# Designing a minibinder against a Butyrivibrio iron chaperone

The target is an iron chaperone, or possibly one domain of it, from an unclassified Butyrivibrio: MLNIERCPRNAYREGKCMTITDFINLQSDPKIKEILNDVYKTIREAIPDAEECISWNMPTFRKGKNIIHFAPAKKHLGIYPGPDAIEAFAGRLTDFNTSKGAIQFPYNKEIPYELIAEIAKWSYEQNAVE

The starting binder has 65 residues: SIEKELKKIAREILEELAKIRKKLEKLISLILKYSDDLNGDDIIHSIMRANDSISSKIIKFLKSQ

Computed backbone of the complex, before any changes:
């Protein structure tokens, strides 16, 4: 009940919840929209048992707790997979800017969807809770 | 009782954290809209982690009695 997530399970009631697809459809830039759809499909397929929601005003996949977020910034796609994932994948992220908990994928470079899928799967396996 | 009082204030704190969370969500949205530097993304991560950690600890306390 003390839910900091917005309506993760039910879209039919009064006061409908936003879905990840709704979030993506609200983006005005068609290139960003396309990238977000591709990331969404990539992560969805990589972690098929995860639940979808909007958390922190960002597309989110969760299982018991939040596993991975993604969001469009002005010039980059932001991926927030948790700090352990960034540490584990550090050797494969050397071409990208990273912080402790964030990865930046610039829109003007090829986005490595297979790498994103692997990161999402790793984060799910480490963090999912029944 | 003392147990009732502890539960009451814990729930009140979670209510206030939910209000603060709405402001933090707006801040994150503005950072994403206007900033591309790595510091902005690190702040986003840090906010999410800190807020979720505080909330989960209070919820766990309420469940444990």
């Amino acid at each position: 009940m003390l839910n900091i997530e917005r309506c993760p399970r039910n879209a039919y009631r009064e006061g409908k919840c936003m879905t990840i697809t709704d979030f993506i459809n609200l983006q005005s830039d068609p290139k960003i929209k396309e990238i977000l759809n591709d990331v969404y499909k990539t992560i969805r397929e990589a972690i098929p048992d995860a639940e979808e929601c909007i958390s922190w005003n960002m597309p989110t996949f969760r299982k018991g707790k939040n596993i991975i977020h993604f969001a469009p910034a002005k010039k980059h796609l932001g991926i927030y997979p948790g700090p352990d994932a960034i540490e584990a994948f550090a050797g494969r992220l050397t071409d990208f800017n990273t912080s402790k908990g964030a990865i930046q994928f610039p829109y003007n470079k090829e986005i490595p969807y297979e790498l994103i899928a692997e990161i999402a799967k790793w984060s799910y396996e480490q963090n999912a809770v029944e | 009782s003392i147990e009732k009082e502890l539960k009451k204030i814990a729930r009140e704190i979670l209510e206030e954290l939910a209000k603060i969370r709405k402001k933090l969500e707006k801040l994150i949205s503005l950072i994403l809209k206007y900033s591309d530097d790595l510091n902005g993304d690190d702040i986003i991560h840090s906010i999410m982690r800190a807020n979720d950690s505080i909330s989960s600890k209070i919820i766990k306390f309420l469940k444990s009695q």

The binder meets the site with two helices and the loop between them. Both helices gather around target W56. The loop lies against target K74, K75 and H76, while helix 2 crosses target Y80 and the stretch from N97 to Q104.

All structures and effects described here come from computation, not from experiment. Each variant makes two replacements in the template, meaning the best design so far, and is compared with it. Replacements always refer to the binder.

## Around target W56

Do R21K and S56Y compromise binding relative to the starting template? No, the prediction is an improvement. In helix 1, binder K21 keeps the arginine's hydrogen bond to target S55 and its contact with target W56. In helix 2, binder Y56 reaches target K65, where serine had no lasting partner. Binder R49 also gains contact with target P83, and binder D52 a hydrogen bond to target N66. The broader interface may explain the gain, though neither replacement is tested alone. Both enter the template.

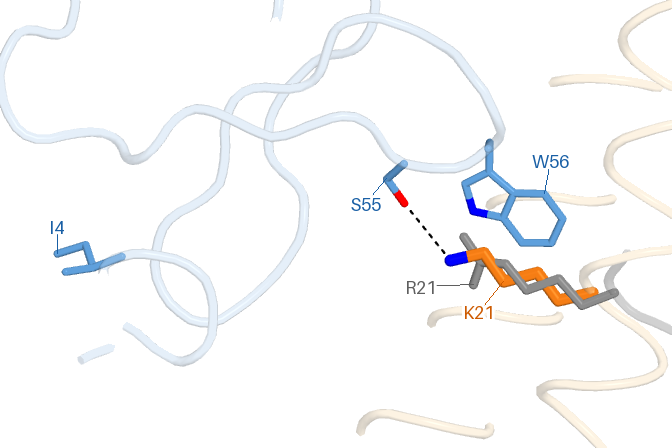
R21K beside target I4, S55 and W56, with the old side chain gray, the new one orange and target residues blue. Throughout, dashed lines are the polar contacts of just the one model drawn; only those that persist from model to model count as bonds in the text.

How does the variant with S35D and N51F stack up against the template? Predicted binding is roughly level. Binder S35 only grazes target A73 and H76, and aspartate finds no stable contact there. Binder F51 rests against target W56, as the asparagine did, so the added aromatic ring brings no net benefit in this pairing. The template stays.

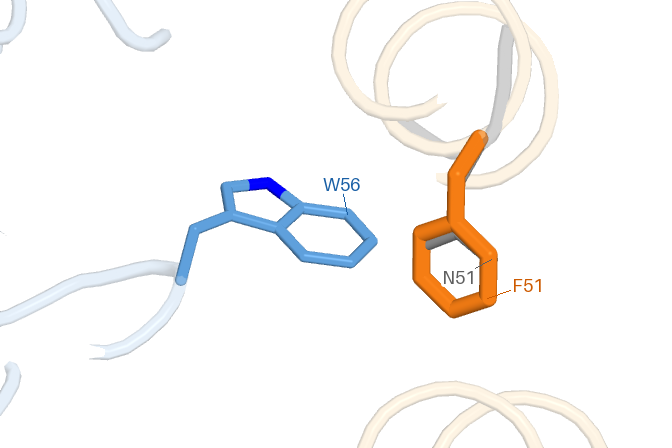
N51F beside target W56.

## The binder loop and its flanks

Do L32F and D36P impair binding? Yes, predicted binding is severely impaired. In the template, binder L32 sits against target A71 and A73 and shares a backbone hydrogen bond with target K74. Binder D36 hydrogen-bonds to target H76 and the backbone of target K74 and K75. The variant cannot be placed reliably, so its contacts are unknown. Phenylalanine may crowd the site, and proline lacks aspartate's hydrogen-bonding side chain.

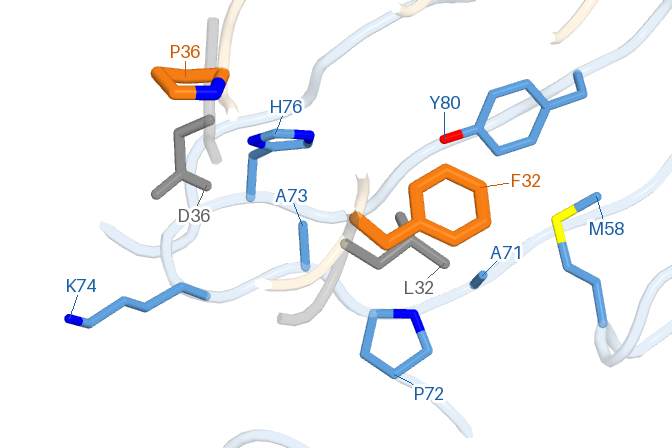
L32F and D36P with target M58, A71, A73, K74 and H76.

What effect do D36E and D42K have? An unfavourable one: modelled binding suffers. Binder E36 forms salt bridges with target K74 and K75 but gives up the hydrogen bonds to their backbone and to target H76 and Q104. Binder K42 still touches target S99 without hydrogen-bonding to it. Charge attraction may be a poor substitute for well-placed hydrogen bonds, although either replacement could be responsible.

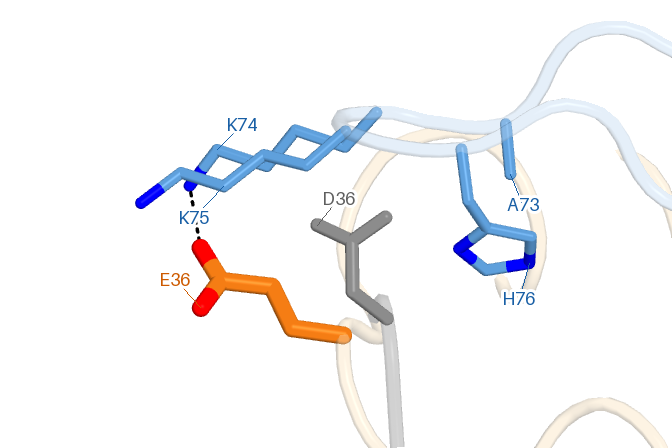
D36E beside target A73, K74, K75 and H76.

Do L32F and L38E make the association less stable? Yes, it is predicted to be far less stable. Binder L38 normally lies across target N97, T98, S99 and Q104, and glutamate puts a charge in place of that nonpolar surface. Again there is no trustworthy bound structure. Both variants containing L32F share this problem, which casts suspicion on the bulky ring without isolating it.

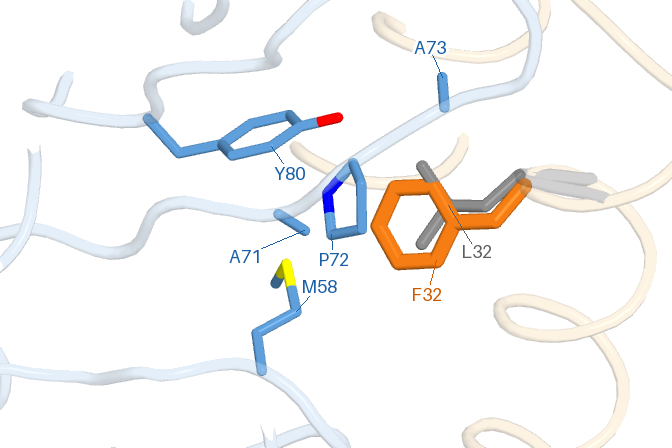
L32F among target M58, A71, P72, A73 and Y80.

Should we expect D41E and R49G to leave binding intact, or change it? The prediction is that they leave it intact. Binder E41 retains the hydrogen bonds to target H76 and Y80, though it now merely touches target Q104. Glycine gives up binder R49's contact with target P83. Binder L38 and D42 lose packing against target S99, while binder H45 gains contact with target K100 and a hydrogen bond to the target G101 backbone, perhaps in compensation. Neither replacement is kept.

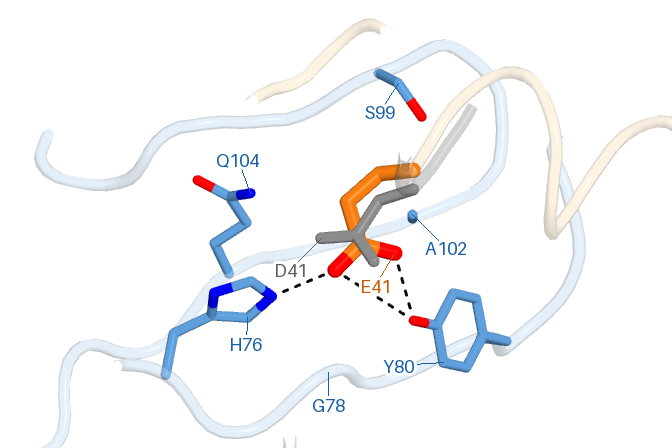
D41E with target H76, Y80, A102 and Q104.

Do L32R and R49Q compromise binding relative to the template? Yes, the computed loss is large. Binder R32 touches target M58 and A71 and hydrogen-bonds to the target N57 backbone, but loses target A73 and the backbone bond to target K74. Binder Q49 only brushes target P83. Since glycine at binder position 49 was tolerated in the previous variant, the long, charged arginine is the likelier cause.

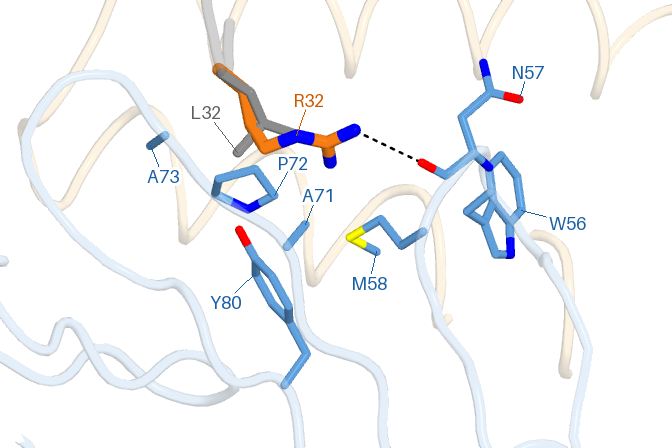
L32R among target N57, M58, A71 and A73.

## Along the two helices

How does the variant with L38E and M48I compare with the template? It falls far behind in predicted binding. Binder E38 touches only target N97, losing target T98, S99 and Q104. Binder I48 stays against target W56, M58 and H69 but no longer reaches target Y80. Glutamate plausibly covers the leucine's patch poorly, and isoleucine's branch near the backbone may fit awkwardly. Their effects cannot be separated here.

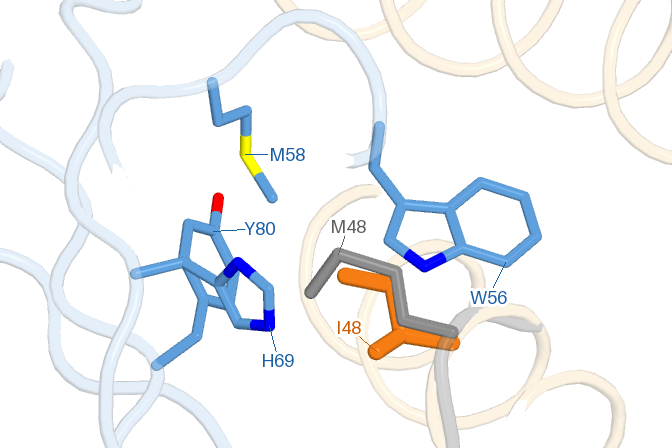
M48I among target W56, M58, H69 and Y80.

Do L38I and Y56I impair binding? Yes, modelled binding is impaired. Binder I38 keeps the leucine's partners, whereas binder I56 loses the tyrosine's contact with target K65. Hydrogen bonds from binder K21 to target S55 and from the binder D37 backbone to target Q104 also disappear. The cost could come from the missing ring, the altered branching at binder position 38, or both.

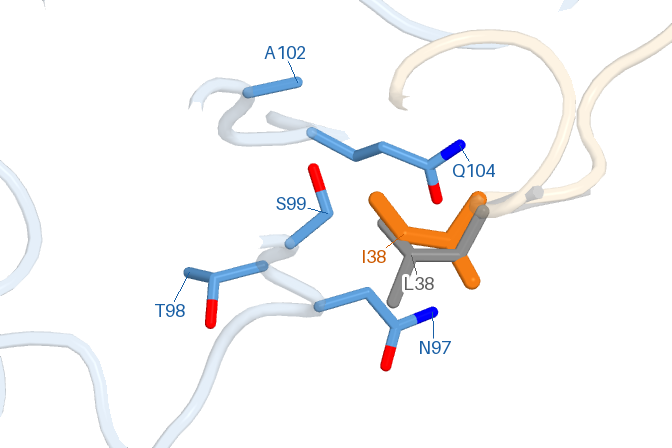
L38I beside target N97, T98, S99 and Q104.

How do E25D and M48I affect binding? Very unfavourably, according to the prediction. Binder D25 stays against target W56 and N57 and adds a hydrogen bond from its backbone to the latter. Binder I48 again falls short of target Y80. New contacts form around target N57 and M58, but binder K21 loses its bond to target S55 and binder Y56 leaves target K65. These mixed changes do not clearly explain so large a loss.

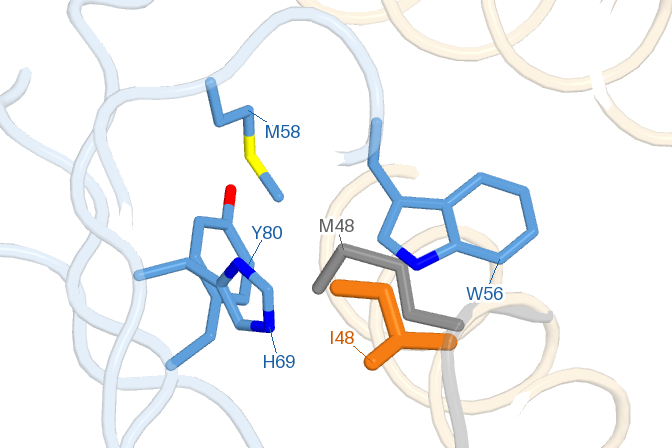
M48I with target W56, M58, H69 and Y80.

Do E25L and Y56M destabilise the association? Yes, the computed association is much less stable. Binder L25 still touches target W56 and N57, but binder M56 cannot hold the tyrosine's contact with target K65. Hydrogen bonds to target S55, Q104 and N66 vanish elsewhere. Both variants that remove binder Y56 fare poorly, suggesting that the tyrosine is useful, though losing the charge of binder E25 may also matter.

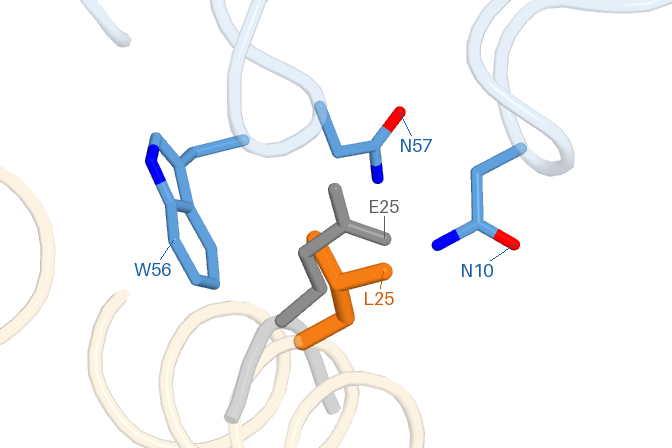
E25L near target N10, W56 and N57.

Should we expect D41N and D52N to preserve binding, or change it? They change predicted binding, much for the worse. Binder N41 still hydrogen-bonds to target H76, Y80 and Q104, although it no longer lies against the tyrosine. Binder N52 loses the aspartate's hydrogen bonds to target W56 and N66, the more visible damage. Each replacement also removes a negative charge, which may matter at a site bordered by lysines.

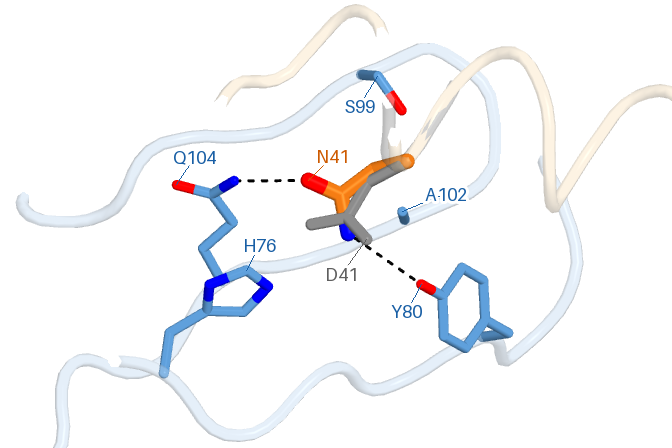
D41N with target H76, Y80, A102 and Q104.

## Target W56 and the S99 loop

Do I28V and N51W compromise binding relative to the template? Yes, predicted binding drops sharply. The shorter binder V28 scarcely reaches target W56, against which isoleucine rested. Binder W51 touches target W56 and adds target I4, while helix 1 contacts rearrange and binder L32 loses target A73. Trimming one side chain and enlarging another may upset the fit around the target tryptophan.

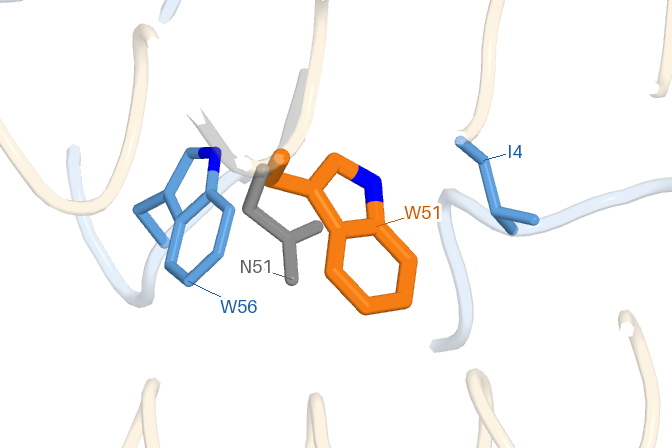
N51W beside target I4 and W56.

How does the variant with K21M and R49H stack up against the template? It is far behind in modelled binding. Binder M21 keeps contact with target W56 but lacks the amino group that can hydrogen-bond to target S55. Binder H49 loses target P83. That contact also went missing with R49G at no net cost, so losing the charged, polar lysine tip is the more plausible explanation.

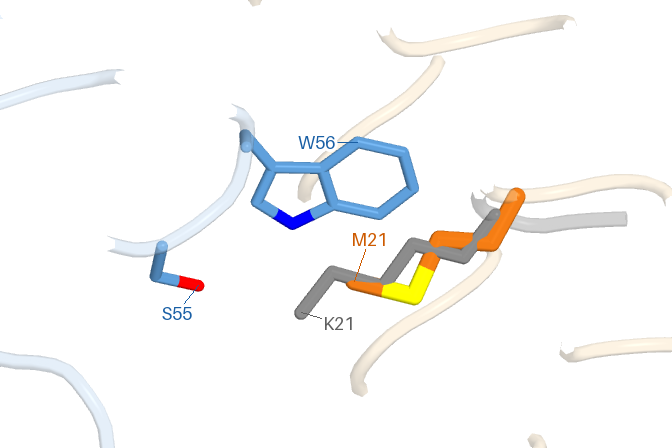
K21M beside target S55 and W56.

Do D42E and N51F impair binding? No, they are predicted to improve it. Binder E42 keeps the hydrogen bond to target S99 and, being one carbon longer, also touches target K100 and hydrogen-bonds to the backbone of target K100 and G101. Binder F51 meets target I4 as well as W56. N51F gave no gain alongside S35D, which points to the glutamate, although the two may work together. Both enter the template.

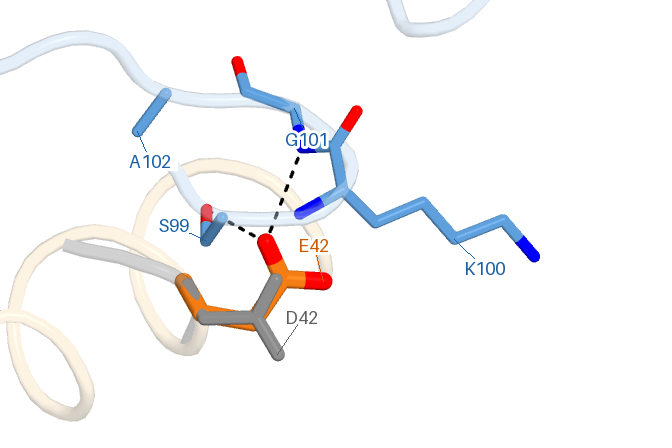
D42E beside target S99, K100, G101 and A102.

## The binder loop and the face of helix 2

What do D36L and M48I do to binding? The predicted effect is unfavourable relative to the new template. Binder L36 touches only target K74, giving up the aspartate's hydrogen bonds to target K75, H76 and Q104. Binder I48 keeps target W56 and H69 but loses target M58 and Y80. A nonpolar side chain seems ill suited to the polar groups facing the loop, though isoleucine may contribute too.

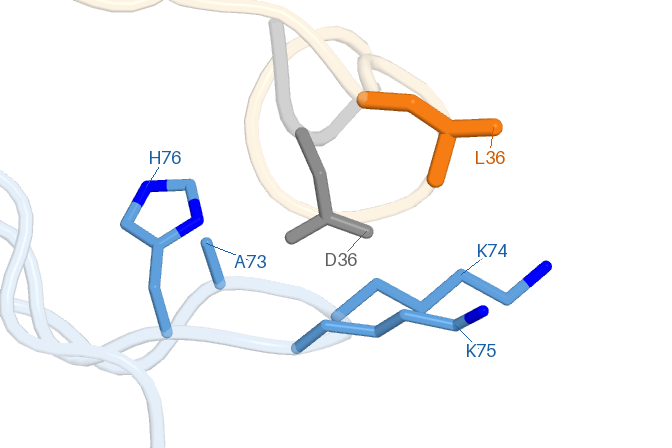
D36L beside target A73, K74, K75 and H76.

Do S29A and M48A make the association less stable? No, computed stability is about the same. Binder A29, like serine, only skims target N57. Binder A48 retains just target W56, while binder I44 picks up target M58, perhaps covering part of the gap. The methionine's reach therefore looks dispensable, and the losses with M48I may reflect its branched shape or its companion replacements. The template is unchanged.

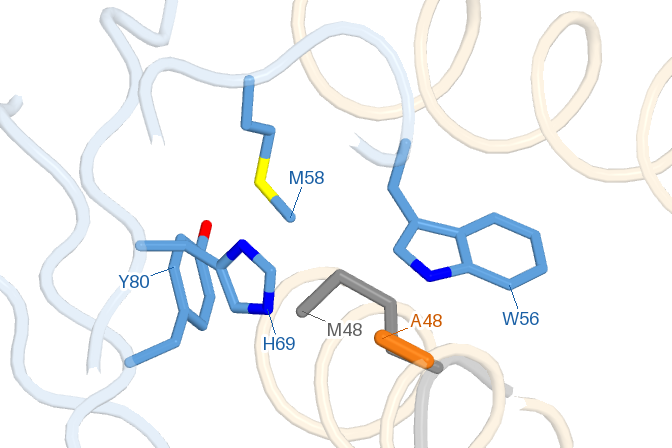
M48A among target W56, M58, H69 and Y80.

Should we expect S35D and L38K to leave binding intact, or change it? The predicted change is for the worse. Binder K38 makes only glancing contact with target T98, S99 and Q104 and loses target N97. Binder D35 has no lasting partner, and binder D36 loses its packing against target H76. S35D was tolerated alongside N51F, so replacing the leucine with a flexible, charged chain is the likelier problem.

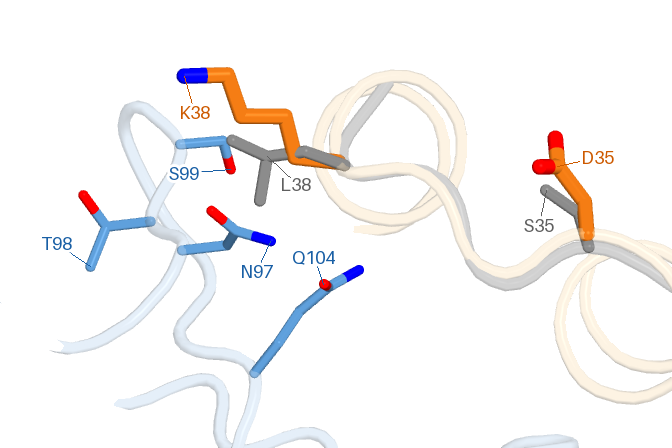
L38K and S35D with target N97, T98, S99 and Q104.

Do L38K and S55K compromise binding relative to the template? Yes, heavily, by prediction. Binder K38 again sits loosely on the leucine's patch. Binder S55 only grazed target I4, and lysine finds no stable partner there. Contacts with target Y80, P83 and I4 are also lost along helix 2. The larger drop than in the previous variant suggests that S55K adds a cost of its own.

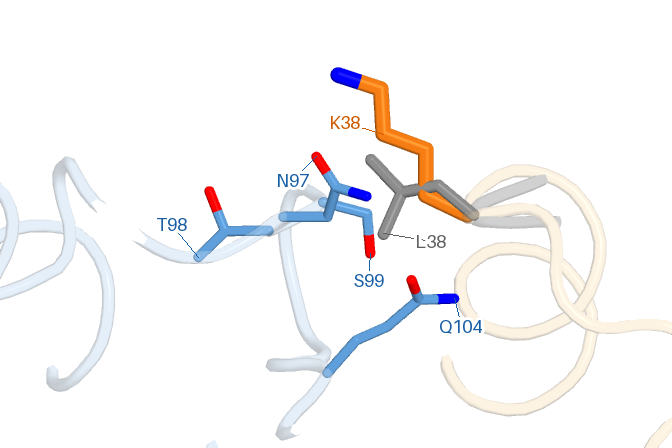
L38K beside target N97, T98, S99 and Q104.

## The whole interface

The best design carries R21K, D42E, N51F and S56Y. It is predicted to bind far better than the start, and its interface is modelled with confidence.

Its sequence is: SIEKELKKIAREILEELAKIKKKLEKLISLILKYSDDLNGDEIIHSIMRAFDSISYKIIKFLKSQ

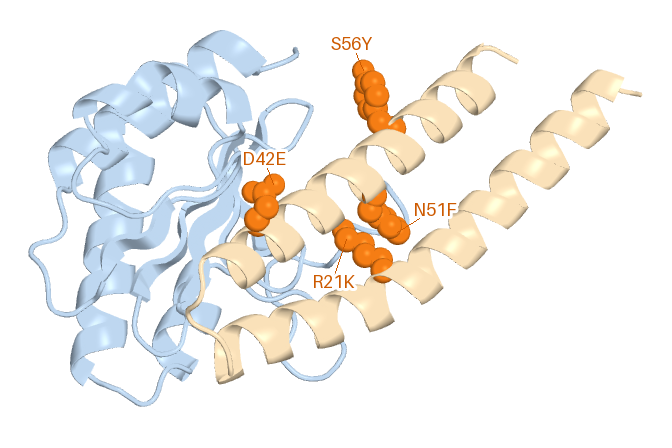
The final complex, with the target pale blue, the binder pale orange and side chains that differ from the start as orange spheres.

The predictions favour a binder that surrounds target W56 with nonpolar side chains and makes well-placed hydrogen bonds nearby. Because replacements come in pairs, preferences at single positions remain inferences. Binder L24, I28, I47, M48 and F51 supply the nonpolar surface, flanked by K21 and E25. Binder D52 hydrogen-bonds to target W56 and N66, and tyrosine is favoured at binder position 56.

Around the loop, the predictions favour leucine at binder position 32, against target A71 and A73, and at position 38, against target N97 to S99 and Q104. They also favour acids of suitable length: aspartate at binder position 36 for target K75 and H76, either acid at 41 for target H76 and Y80, and glutamate at 42 to reach the backbone of target K100 and G101.

Binder positions 29, 35, 48 and 49 tolerate some replacements. The predictions argue against an aromatic ring or arginine at binder position 32, a charge at 38, isoleucine at 48, replacing D36, neutralising D41 and D52 together, and shortening I28 while placing tryptophan at 51.